User: An aspartate flanked by aromatic residues sits midway along a helix of my target, a hemerythrin-like domain-containing protein. How should I judge nanobody candidates against this site?

Target: MTQIEWDDSLSVGIKLIDEQHKMLIQRIKDLSDAVEQARGLEKILQTLDFMIDYTEFHFSTEEKHMKKLGYPAFDVHKKQHDEFNSTLDCLVEDFEEEGATDALSISINTFLINWLVKHIKSMDKKFGEFLQKKEFEI

Starting nanobody: QLQLVESGGGLVQAGGSMRLSCAASGTLVGYYMGWHRQAPGKQRELVAKISNFTIEYDDSVKGRFTISRDNTKNTVYLQMNSLKVEDTAVYYCAAYHIFRKTWEYWGQGTQVTVSS

Structure prediction before any mutation:
């Protein structure tokens, strides 16, 4: 199964956001570990639930600060969050219908890793640069 | 399908305590859990909401009510202390869909009556 590790190339230069990205990476790793180690349905469901919940918490944190601070690219950034949520909702719905199959768990894990790395490098770094250039603290 | 069943309601004297339970049958993945209440002639209002990372209370119950969750029993609790007559209501357990941002599943409700 594909694995993800934090490294400094993922830093966006903002402590709050970097700490939340590290936590997201840990939630993805917990899901991967639960699936690979065959820890059972209850543990897979728990790790998936934590990951979904923390993702929403993270998106809400970013969006709240973007709105408060007048981030010019807020709409474009939020649209990417909304598209992720829509895709993840469809995958979770398949999970509810089919159960915690290995194939579905691998699909969710792979989607999360690819999306997160791309989003951090393309979108979150731009927000981090905005905060640093304007000397905003969050 | 997620089904929610409340229990623990009844009659209690003002100043007393009561614990409500909400048993869920089905997956809670992607849902926040919460308690609402509806007093006679009033609109249903959120009392408490719980996620893995945050807990939220209506101001009128802060310091008196405690929401908690036992994932091993798929159960959500509302501990109600220092009860007041104005807490009299039907209490509903509910599940909030994180992605659709709406309360989608509701229990049948349990009556809590606080007598003076």
């Amino acid at each position: 199964m594909t694995q993800i590790e934090w490294d400094d190339s993922l830093s966006v230069g903002i402590k709050l956001i970097d700490e939340q990205h590290k936590m997201l990476i840990q939630r993805i790793k917990d899901l991967s570990d639960a699936v690979e180690q065959a820890r059972g349905l209850e543990k897979i469901l728990q790790t998936l639930d934590f990951m979904i919940d923390y993702t929403e918490f993270h998106f809400s944190t970013e969006e709240k600060h973007m709105k408060k601070l007048g981030y010019p690219a807020f709409d474009v950034h939020k649209k990417q969050h909304d598209e992720f949520n829509s895709t993840l909702d469809c995958l979770v719905e398949d999970f509810e219908e089919e159960g915690a199959t290995d194939a579905l768990s691998i699909s969710i894990n792979t989607f999360l890793i690819n999306w997160l790395v791309k989003h951090i490098k393309s979108m979150d770094k731009k927000f981090g640069e905005f905060l640093q250039k304007k000397e905003f603290e969050i | 399908q997620l089904q929610l069943v409340e229990s623990g309601g009844g009659l209690v004297q003002a100043g007393g305590s009561m614990r409500l339970s909400c048993a869920a049958s089905g997956t809670l993945v992607g849902y926040y859990m919460g308690w609402h209440r509806q007093a006679p002639g009033k609109q249903r209002e959120l009392v408490a909401k719980i996620s893995n990372f945050t807990i939220e209370y209506d101001d009128s119950v802060k310091g008196r009510f405690t929401i908690s969750r036992d994932n091993t029993k798929n159960t959500v609790y509302l501990q109600m202390n220092s009860l007041k007559v104005e807490d009299t209501a039907v209490y509903y357990c509910a599940a909030y869909h994180i992605f659709r941002k709406t309360w989608e599943y509701w229990g049948q409700g349990t009556q809590v009556t606080v007598s003076s």

Advisor: Compare each with the reference, meaning the best design so far. All structures and binding outcomes here are computational estimates, with no measurement behind them. Numbering runs sequentially along each chain and follows no antibody scheme.

User: What does p.Val29Arg do in the binder's CDR1?

Advisor: It ranks lower than the start. Valine rests against target Leu45, Leu48 and Asp49. Arginine adds a salt bridge to target Glu96 but gives up Leu48, while binder Thr27 leaves Glu96 and binder Thr54 meets target Phe57. The leucine patch probably suits a compact, nonpolar side chain.

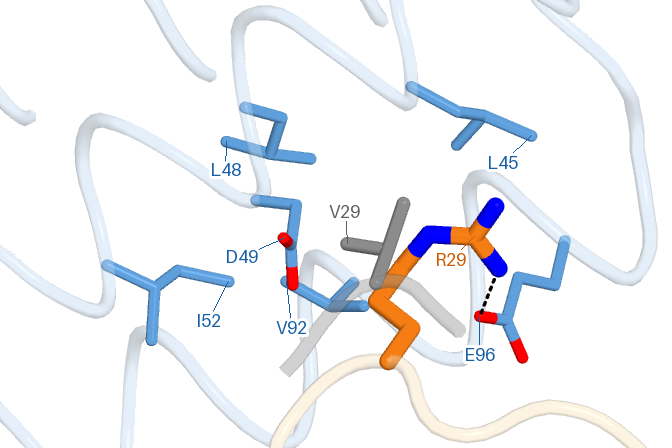
The p.Val29Arg replacement is shown with the old side chain gray, the new one orange, and target residues, including Leu45, Leu48 and Glu96, blue. Only one of the repeated predictions is pictured each time, with dashes for its possible hydrogen bonds; a bond that most other predictions lack is treated as absent in the text.

User: And its neighbour, p.Leu28Glu?

Advisor: That candidate ranks far lower. Leucine only grazes target Asp49, and the glutamate version cannot be placed reliably. Repulsion from this acidic surface is a plausible cause.

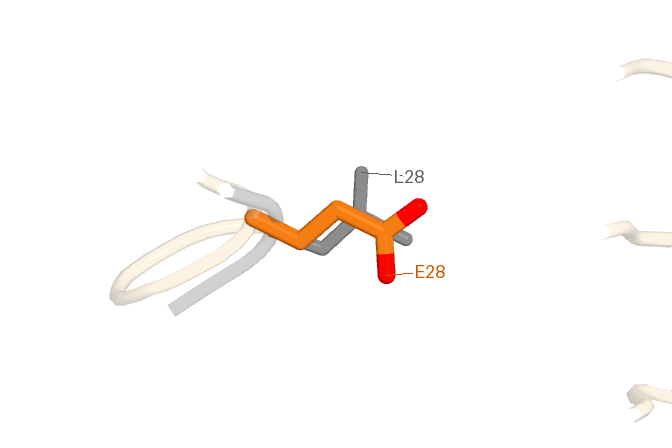
The p.Leu28Glu candidate is overlaid on the reference pose, with no target residue near enough to draw.

User: What about p.His97Ser with p.Phe99Leu, in CDR3?

Advisor: Together they rank lower. In the reference, the histidine brushes target Asp89 and the phenylalanine lies against target Ile52, Asn85, Leu88 and Asp89. The candidate's pose is uncertain, and this comparison cannot separate the two replacements.

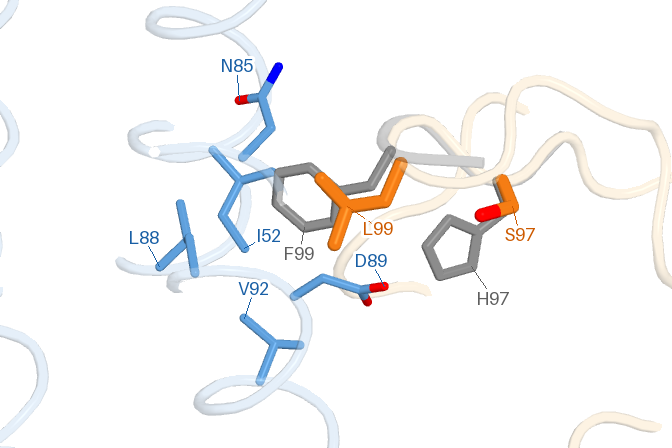
Overlaid on the reference pose, p.His97Ser and p.Phe99Leu appear with target Ile52, Asn85, Leu88 and Asp89.

User: How does p.Val29Gly fare?

Advisor: Glycine ranks lower. Lacking a side chain, it loses target Leu45 and Leu48 and only skims Asp49 and Glu96. Binder Asn52 loses its hydrogen bond to Asp49, and binder Thr27 leaves Glu96. New contacts from binder Phe53 and Thr54 to target Phe57 apparently do not compensate.

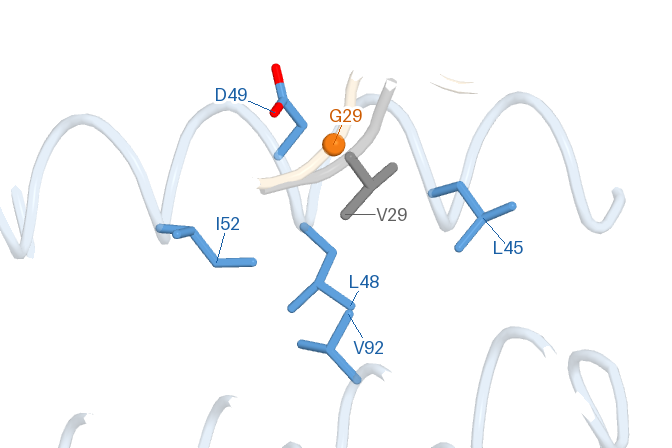
The p.Val29Gly replacement is shown with target Leu45, Leu48 and Asp49.

User: In CDR2, what happens with p.Asn52Glu?

Advisor: It ranks much lower. The binder's asparagine hydrogen-bonds to target Asp49 and Asp53 and leans on Phe50. Glutamate yields no dependable pose, probably because it swaps a hydrogen-bond donor for a negative charge beside two carboxylates.

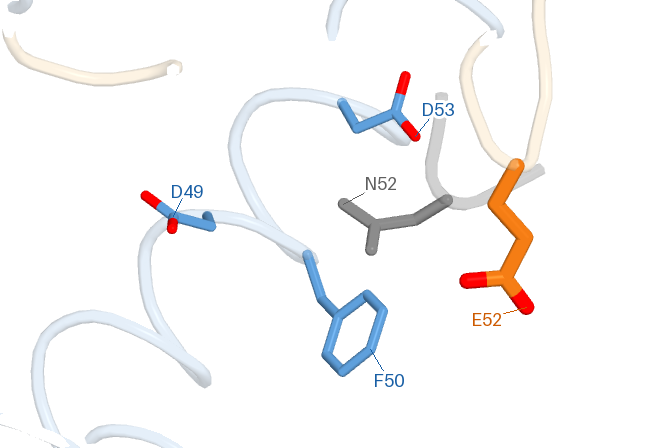
Target Asp49, Phe50 and Asp53 are drawn around p.Asn52Glu.

User: Where does p.Phe99Ser land?

Advisor: Lower than the reference. The binder shifts, and serine hydrogen-bonds to target Asp49 and Glu96, away from the patch the ring covers. Binder Tyr32 gains a hydrogen bond to target Glu56, and CDR2 reaches target Phe57, but binder Val29 leaves both target leucines and binder Thr27 leaves Glu96. Serine may be too small to hold the loop in place.

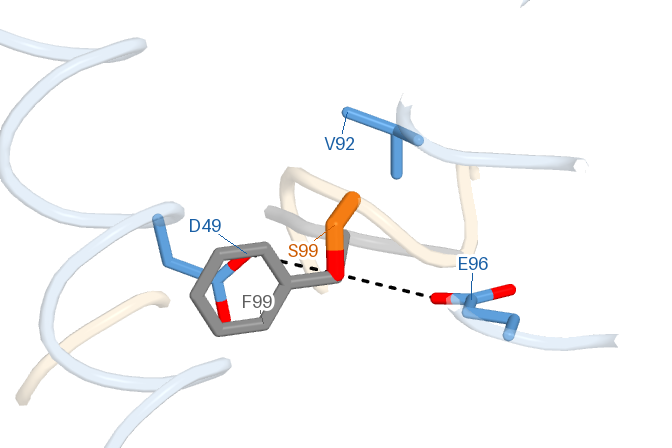
The p.Phe99Ser replacement appears with target Asp49, Val92 and Glu96, with the old binder overlaid on the new pose.

User: And p.Phe99Tyr?

Advisor: Tyrosine ranks far lower. No trustworthy pose emerges, so the reason is a guess: the space by target Ile52 and Leu88 may not accommodate a ring lengthened by a hydroxyl.

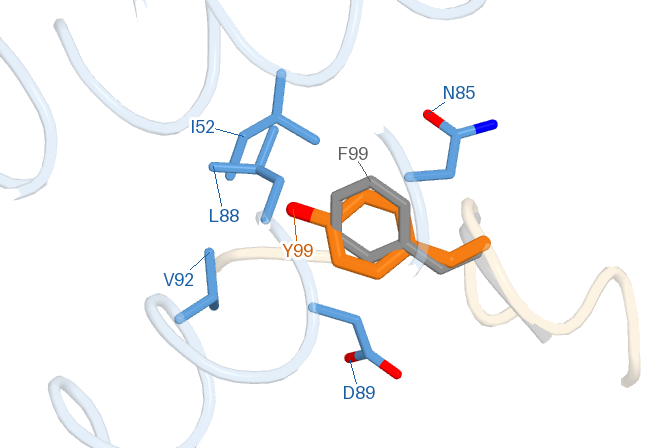
The p.Phe99Tyr candidate is laid onto the reference pose beside target Ile52, Asn85, Leu88 and Asp89.

User: What comes of pairing p.Met33Leu in CDR1 with p.Phe99Asn?

Advisor: This pair ranks higher and becomes the reference. Asparagine gives up the ring's contacts with target Ile52 and Leu88 but hydrogen-bonds to the target's Asn85 backbone and to Asp89. Binder Arg100 loses its salt bridge to Asp89, and binder Thr27 leaves target Glu96. Binder position 33 has no steady target contact before or after, though it could act indirectly, so neither replacement can take sole credit.

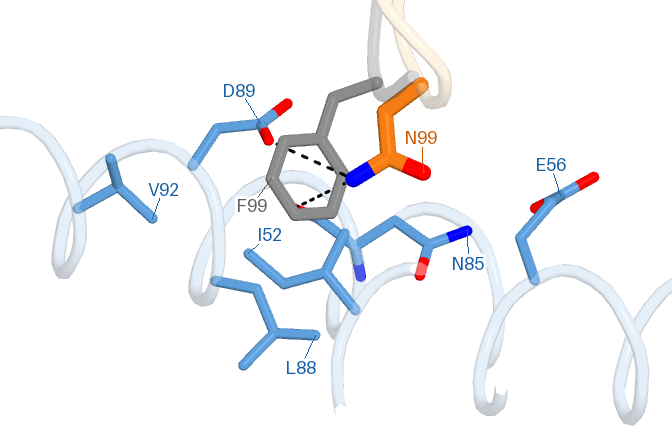
The p.Phe99Asn replacement is shown among target Ile52, Asn85, Leu88 and Asp89.

User: From there, how does p.Asn99Arg compare?

Advisor: It ranks lower. Arginine reaches target Ile52 and Leu88, stays against Asn85 and forms a salt bridge with Asp89, but lacks asparagine's bond to the backbone. Binder Lys101 also comes close to target Lys78. That meeting of like charges, or the cost of confining a long side chain, may outweigh the gains.

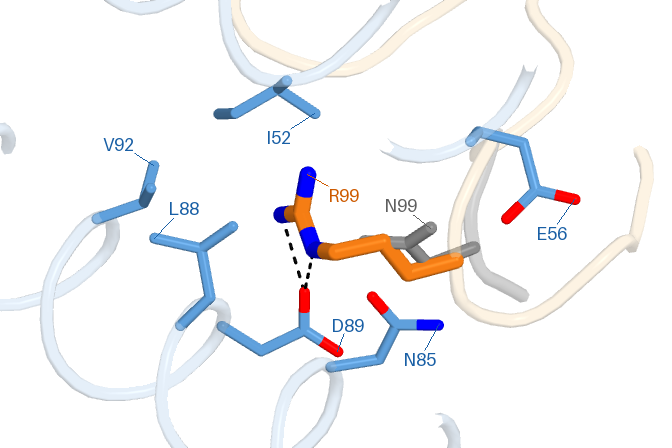
Target Ile52, Asn85, Leu88 and Asp89 surround p.Asn99Arg.

User: What does p.Asn52Tyr do?

Advisor: The ranking is about unchanged, so asparagine stays. Tyrosine keeps a hydrogen bond to target Asp49, contact with Phe50 and the backbone bond to Asp53. It loses the side-chain bond to Asp53, perhaps offset by added packing against Asp49.

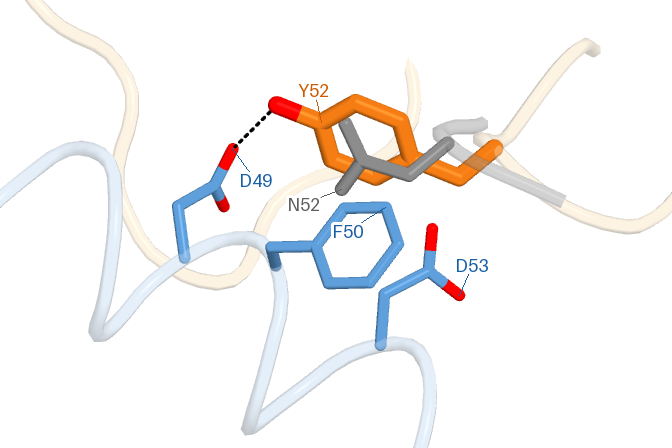
The p.Asn52Tyr replacement appears beside target Asp49, Phe50 and Asp53.

User: And p.His97Ser by itself?

Advisor: That ranks far lower. Histidine's faint contact with target Asp89 disappears, yet binder Thr27 regains target Glu96 and binder Arg100 regains its salt bridge to Asp89. The contacts do not explain the drop; histidine may help shape CDR3.

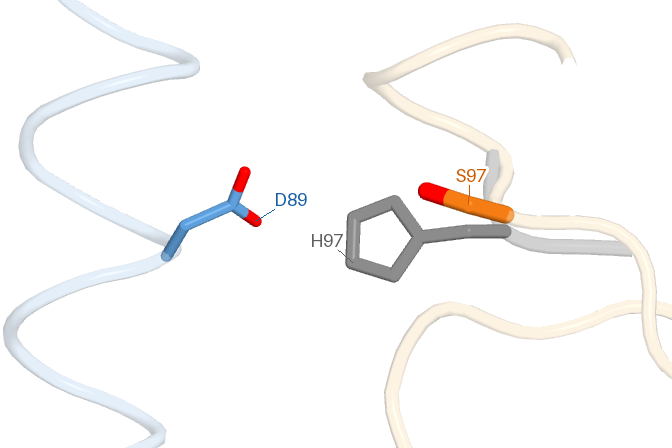
The p.His97Ser replacement is drawn with target Asp89.

User: How about p.Thr27Glu in CDR1 plus p.Ser51Asn in CDR2?

Advisor: The combination ranks much lower. In the reference, the threonine touches target Leu45 and the serine just reaches target Asp53. The candidate has no reliable placement. Either added negative charge or crowding in CDR2 could be responsible.

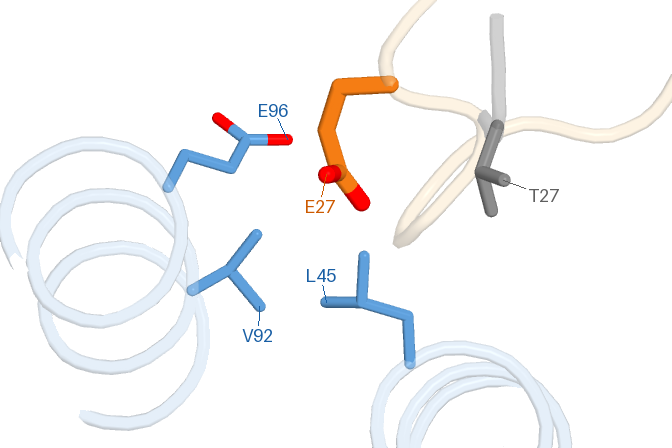
Overlaid on the reference pose, p.Thr27Glu appears with target Leu45, Val92 and Glu96.

User: What is the outcome of p.Asn99Leu?

Advisor: Leucine ranks higher and is carried forward. It trades asparagine's hydrogen bonds for contact with target Ile52 and Leu88, while still touching Asn85 and Asp89. Binder Arg100 recovers its salt bridge to Asp89 and binder Thr54 meets target Phe57, although binder Val29 leaves target Val92. A medium-sized nonpolar side chain seems to fit here, which suggests that p.His97Ser is the liability in the earlier pairing with leucine.

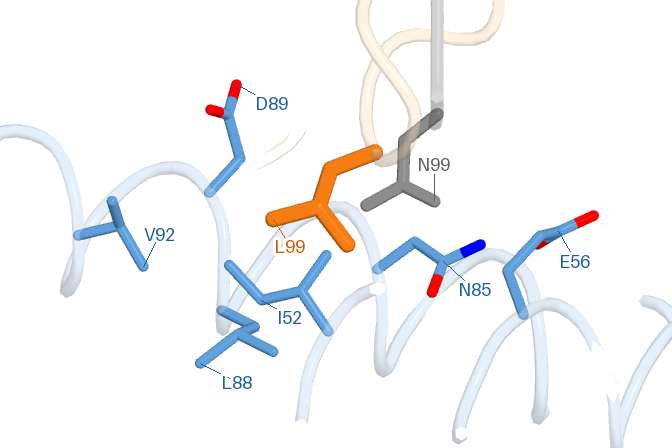
The p.Asn99Leu replacement is shown among target Ile52, Asn85, Leu88 and Asp89.

User: And p.Leu99Phe together with p.Arg100Lys?

Advisor: They rank far lower. Phenylalanine touches the same target residues as leucine, but lysine makes no lasting contact, whereas arginine bridges to target Asp89 and Glu93. Binder Ile98 also loses target Asp53. Arginine's broad charged tip may span those acids better, though the ring's bulk could share the blame.

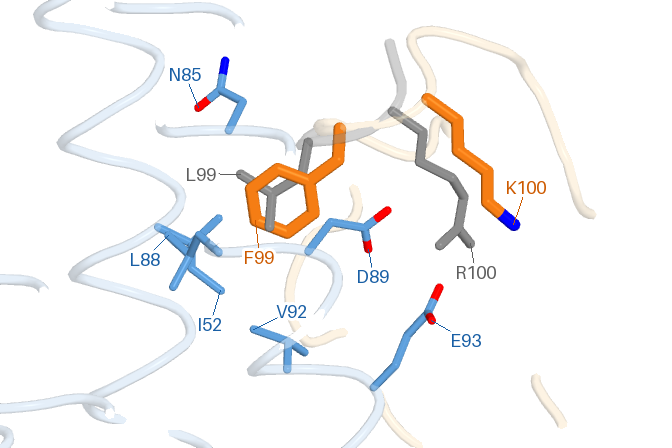
Both p.Leu99Phe and p.Arg100Lys appear with target Ile52, Leu88, Asp89 and Glu93.

User: Back in CDR2, what about p.Thr54Phe?

Advisor: It ranks about level, and threonine is retained. Threonine sits against target Phe57, while phenylalanine only skims that residue and Asp53. The larger side chain apparently adds no useful packing.

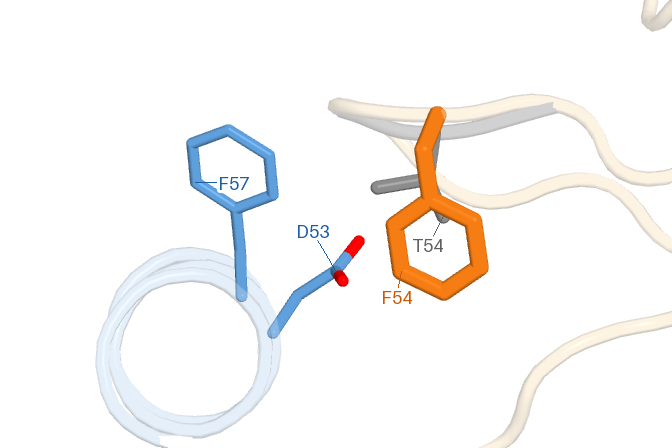
Target Asp53 and Phe57 are drawn beside p.Thr54Phe.

User: How does p.Tyr32Gln in CDR1 compare?

Advisor: This candidate ranks higher and takes over as the reference. Tyrosine makes only glancing contact with target Asp53 and Glu56 in the preceding reference, whereas glutamine hydrogen-bonds to Asp53. Its flexible amide probably presents a donor to the carboxylate more easily.

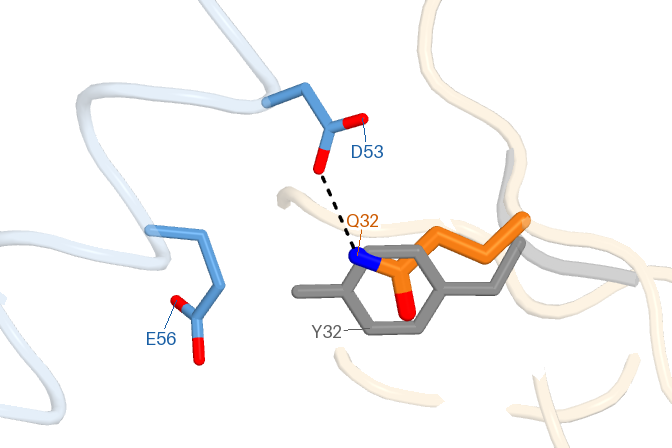
The p.Tyr32Gln replacement is shown with target Asp53 and Glu56.

User: What happens with p.Ile98Val in CDR3?

Advisor: The two roughly tie, so isoleucine remains. Valine keeps target Ile52 and Glu56 but no longer reaches Asp53, suggesting that this particular contact contributes little.

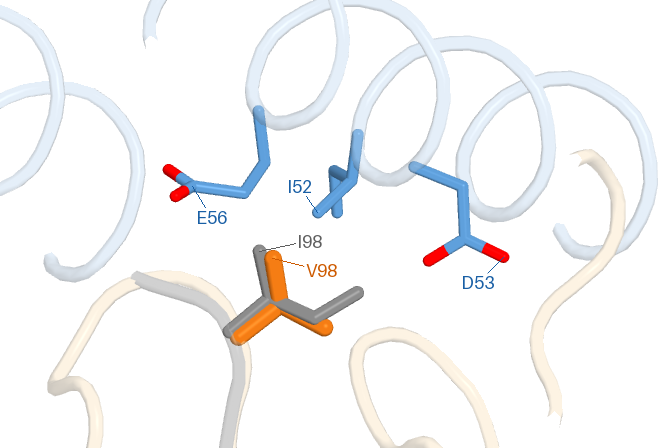
The p.Ile98Val replacement appears with target Ile52, Asp53 and Glu56.

User: And p.Leu28His?

Advisor: Its rank is much the same, and leucine stays. A slight touch on target Asp49 gives way to one on Glu96. This peripheral position tolerates histidine, consistent with negative charge being glutamate's problem there.

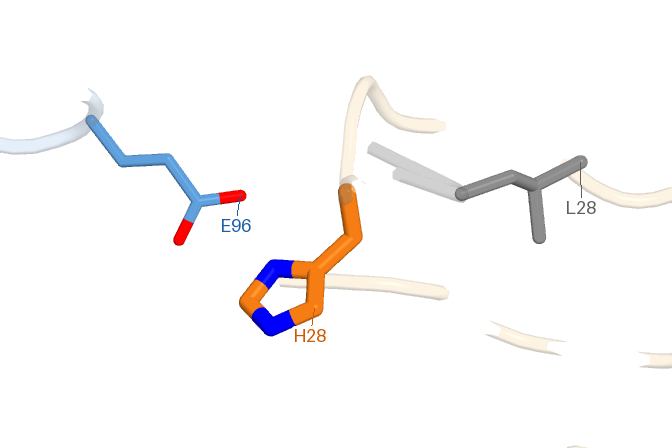
The p.Leu28His replacement is drawn with target Glu96.

User: Which candidate is best overall?

Advisor: The one carrying p.Tyr32Gln, p.Met33Leu and p.Phe99Leu. It ranks far higher than the start, and its interface is predicted with confidence.

Its sequence: QLQLVESGGGLVQAGGSMRLSCAASGTLVGYQLGWHRQAPGKQRELVAKISNFTIEYDDSVKGRFTISRDNTKNTVYLQMNSLKVEDTAVYYCAAYHILRKTWEYWGQGTQVTVSS

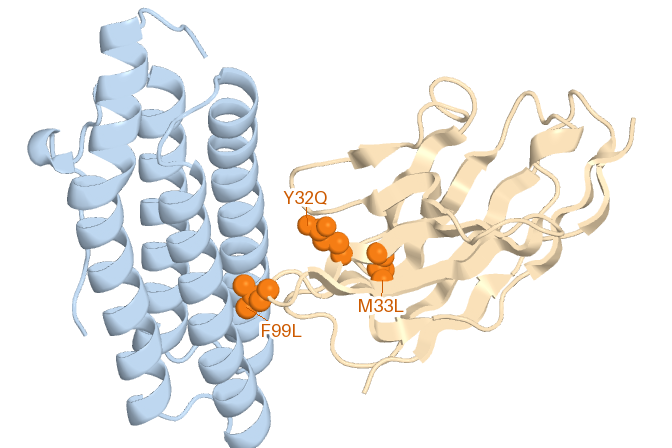
The whole complex shows the target in pale blue and the binder in pale orange, with side chains that differ from the start as orange spheres.

User: What does this target want from a binder?

Advisor: The predictions favor hydrogen-bond donors facing the target's central aspartates. Binder Gln32 and Asn52 engage Asp53, while Asn52 and the binder's Gly30 backbone engage Asp49; tyrosine serves about as well at position 52. Nonpolar contacts surround these bonds: binder Val29 against target Leu45 and Leu48, binder Phe53 among target Phe50, Tyr54 and Phe57, and binder Leu99 against target Ile52 and Leu88, with isoleucine or valine at binder position 98. Positive charges complete the modelled interface, with binder Arg100 bridging to target Asp89 and Glu93, and binder Lys101 to target Glu56.

On the binder, the predictions also favor keeping His97 despite its slight contact. They disfavor glutamate at 28 or 52, glycine or arginine at 29, and serine, tyrosine or arginine at 99. Glutamate at 27, asparagine at 51 and lysine at 100 are suspect too, though each appears only alongside another replacement.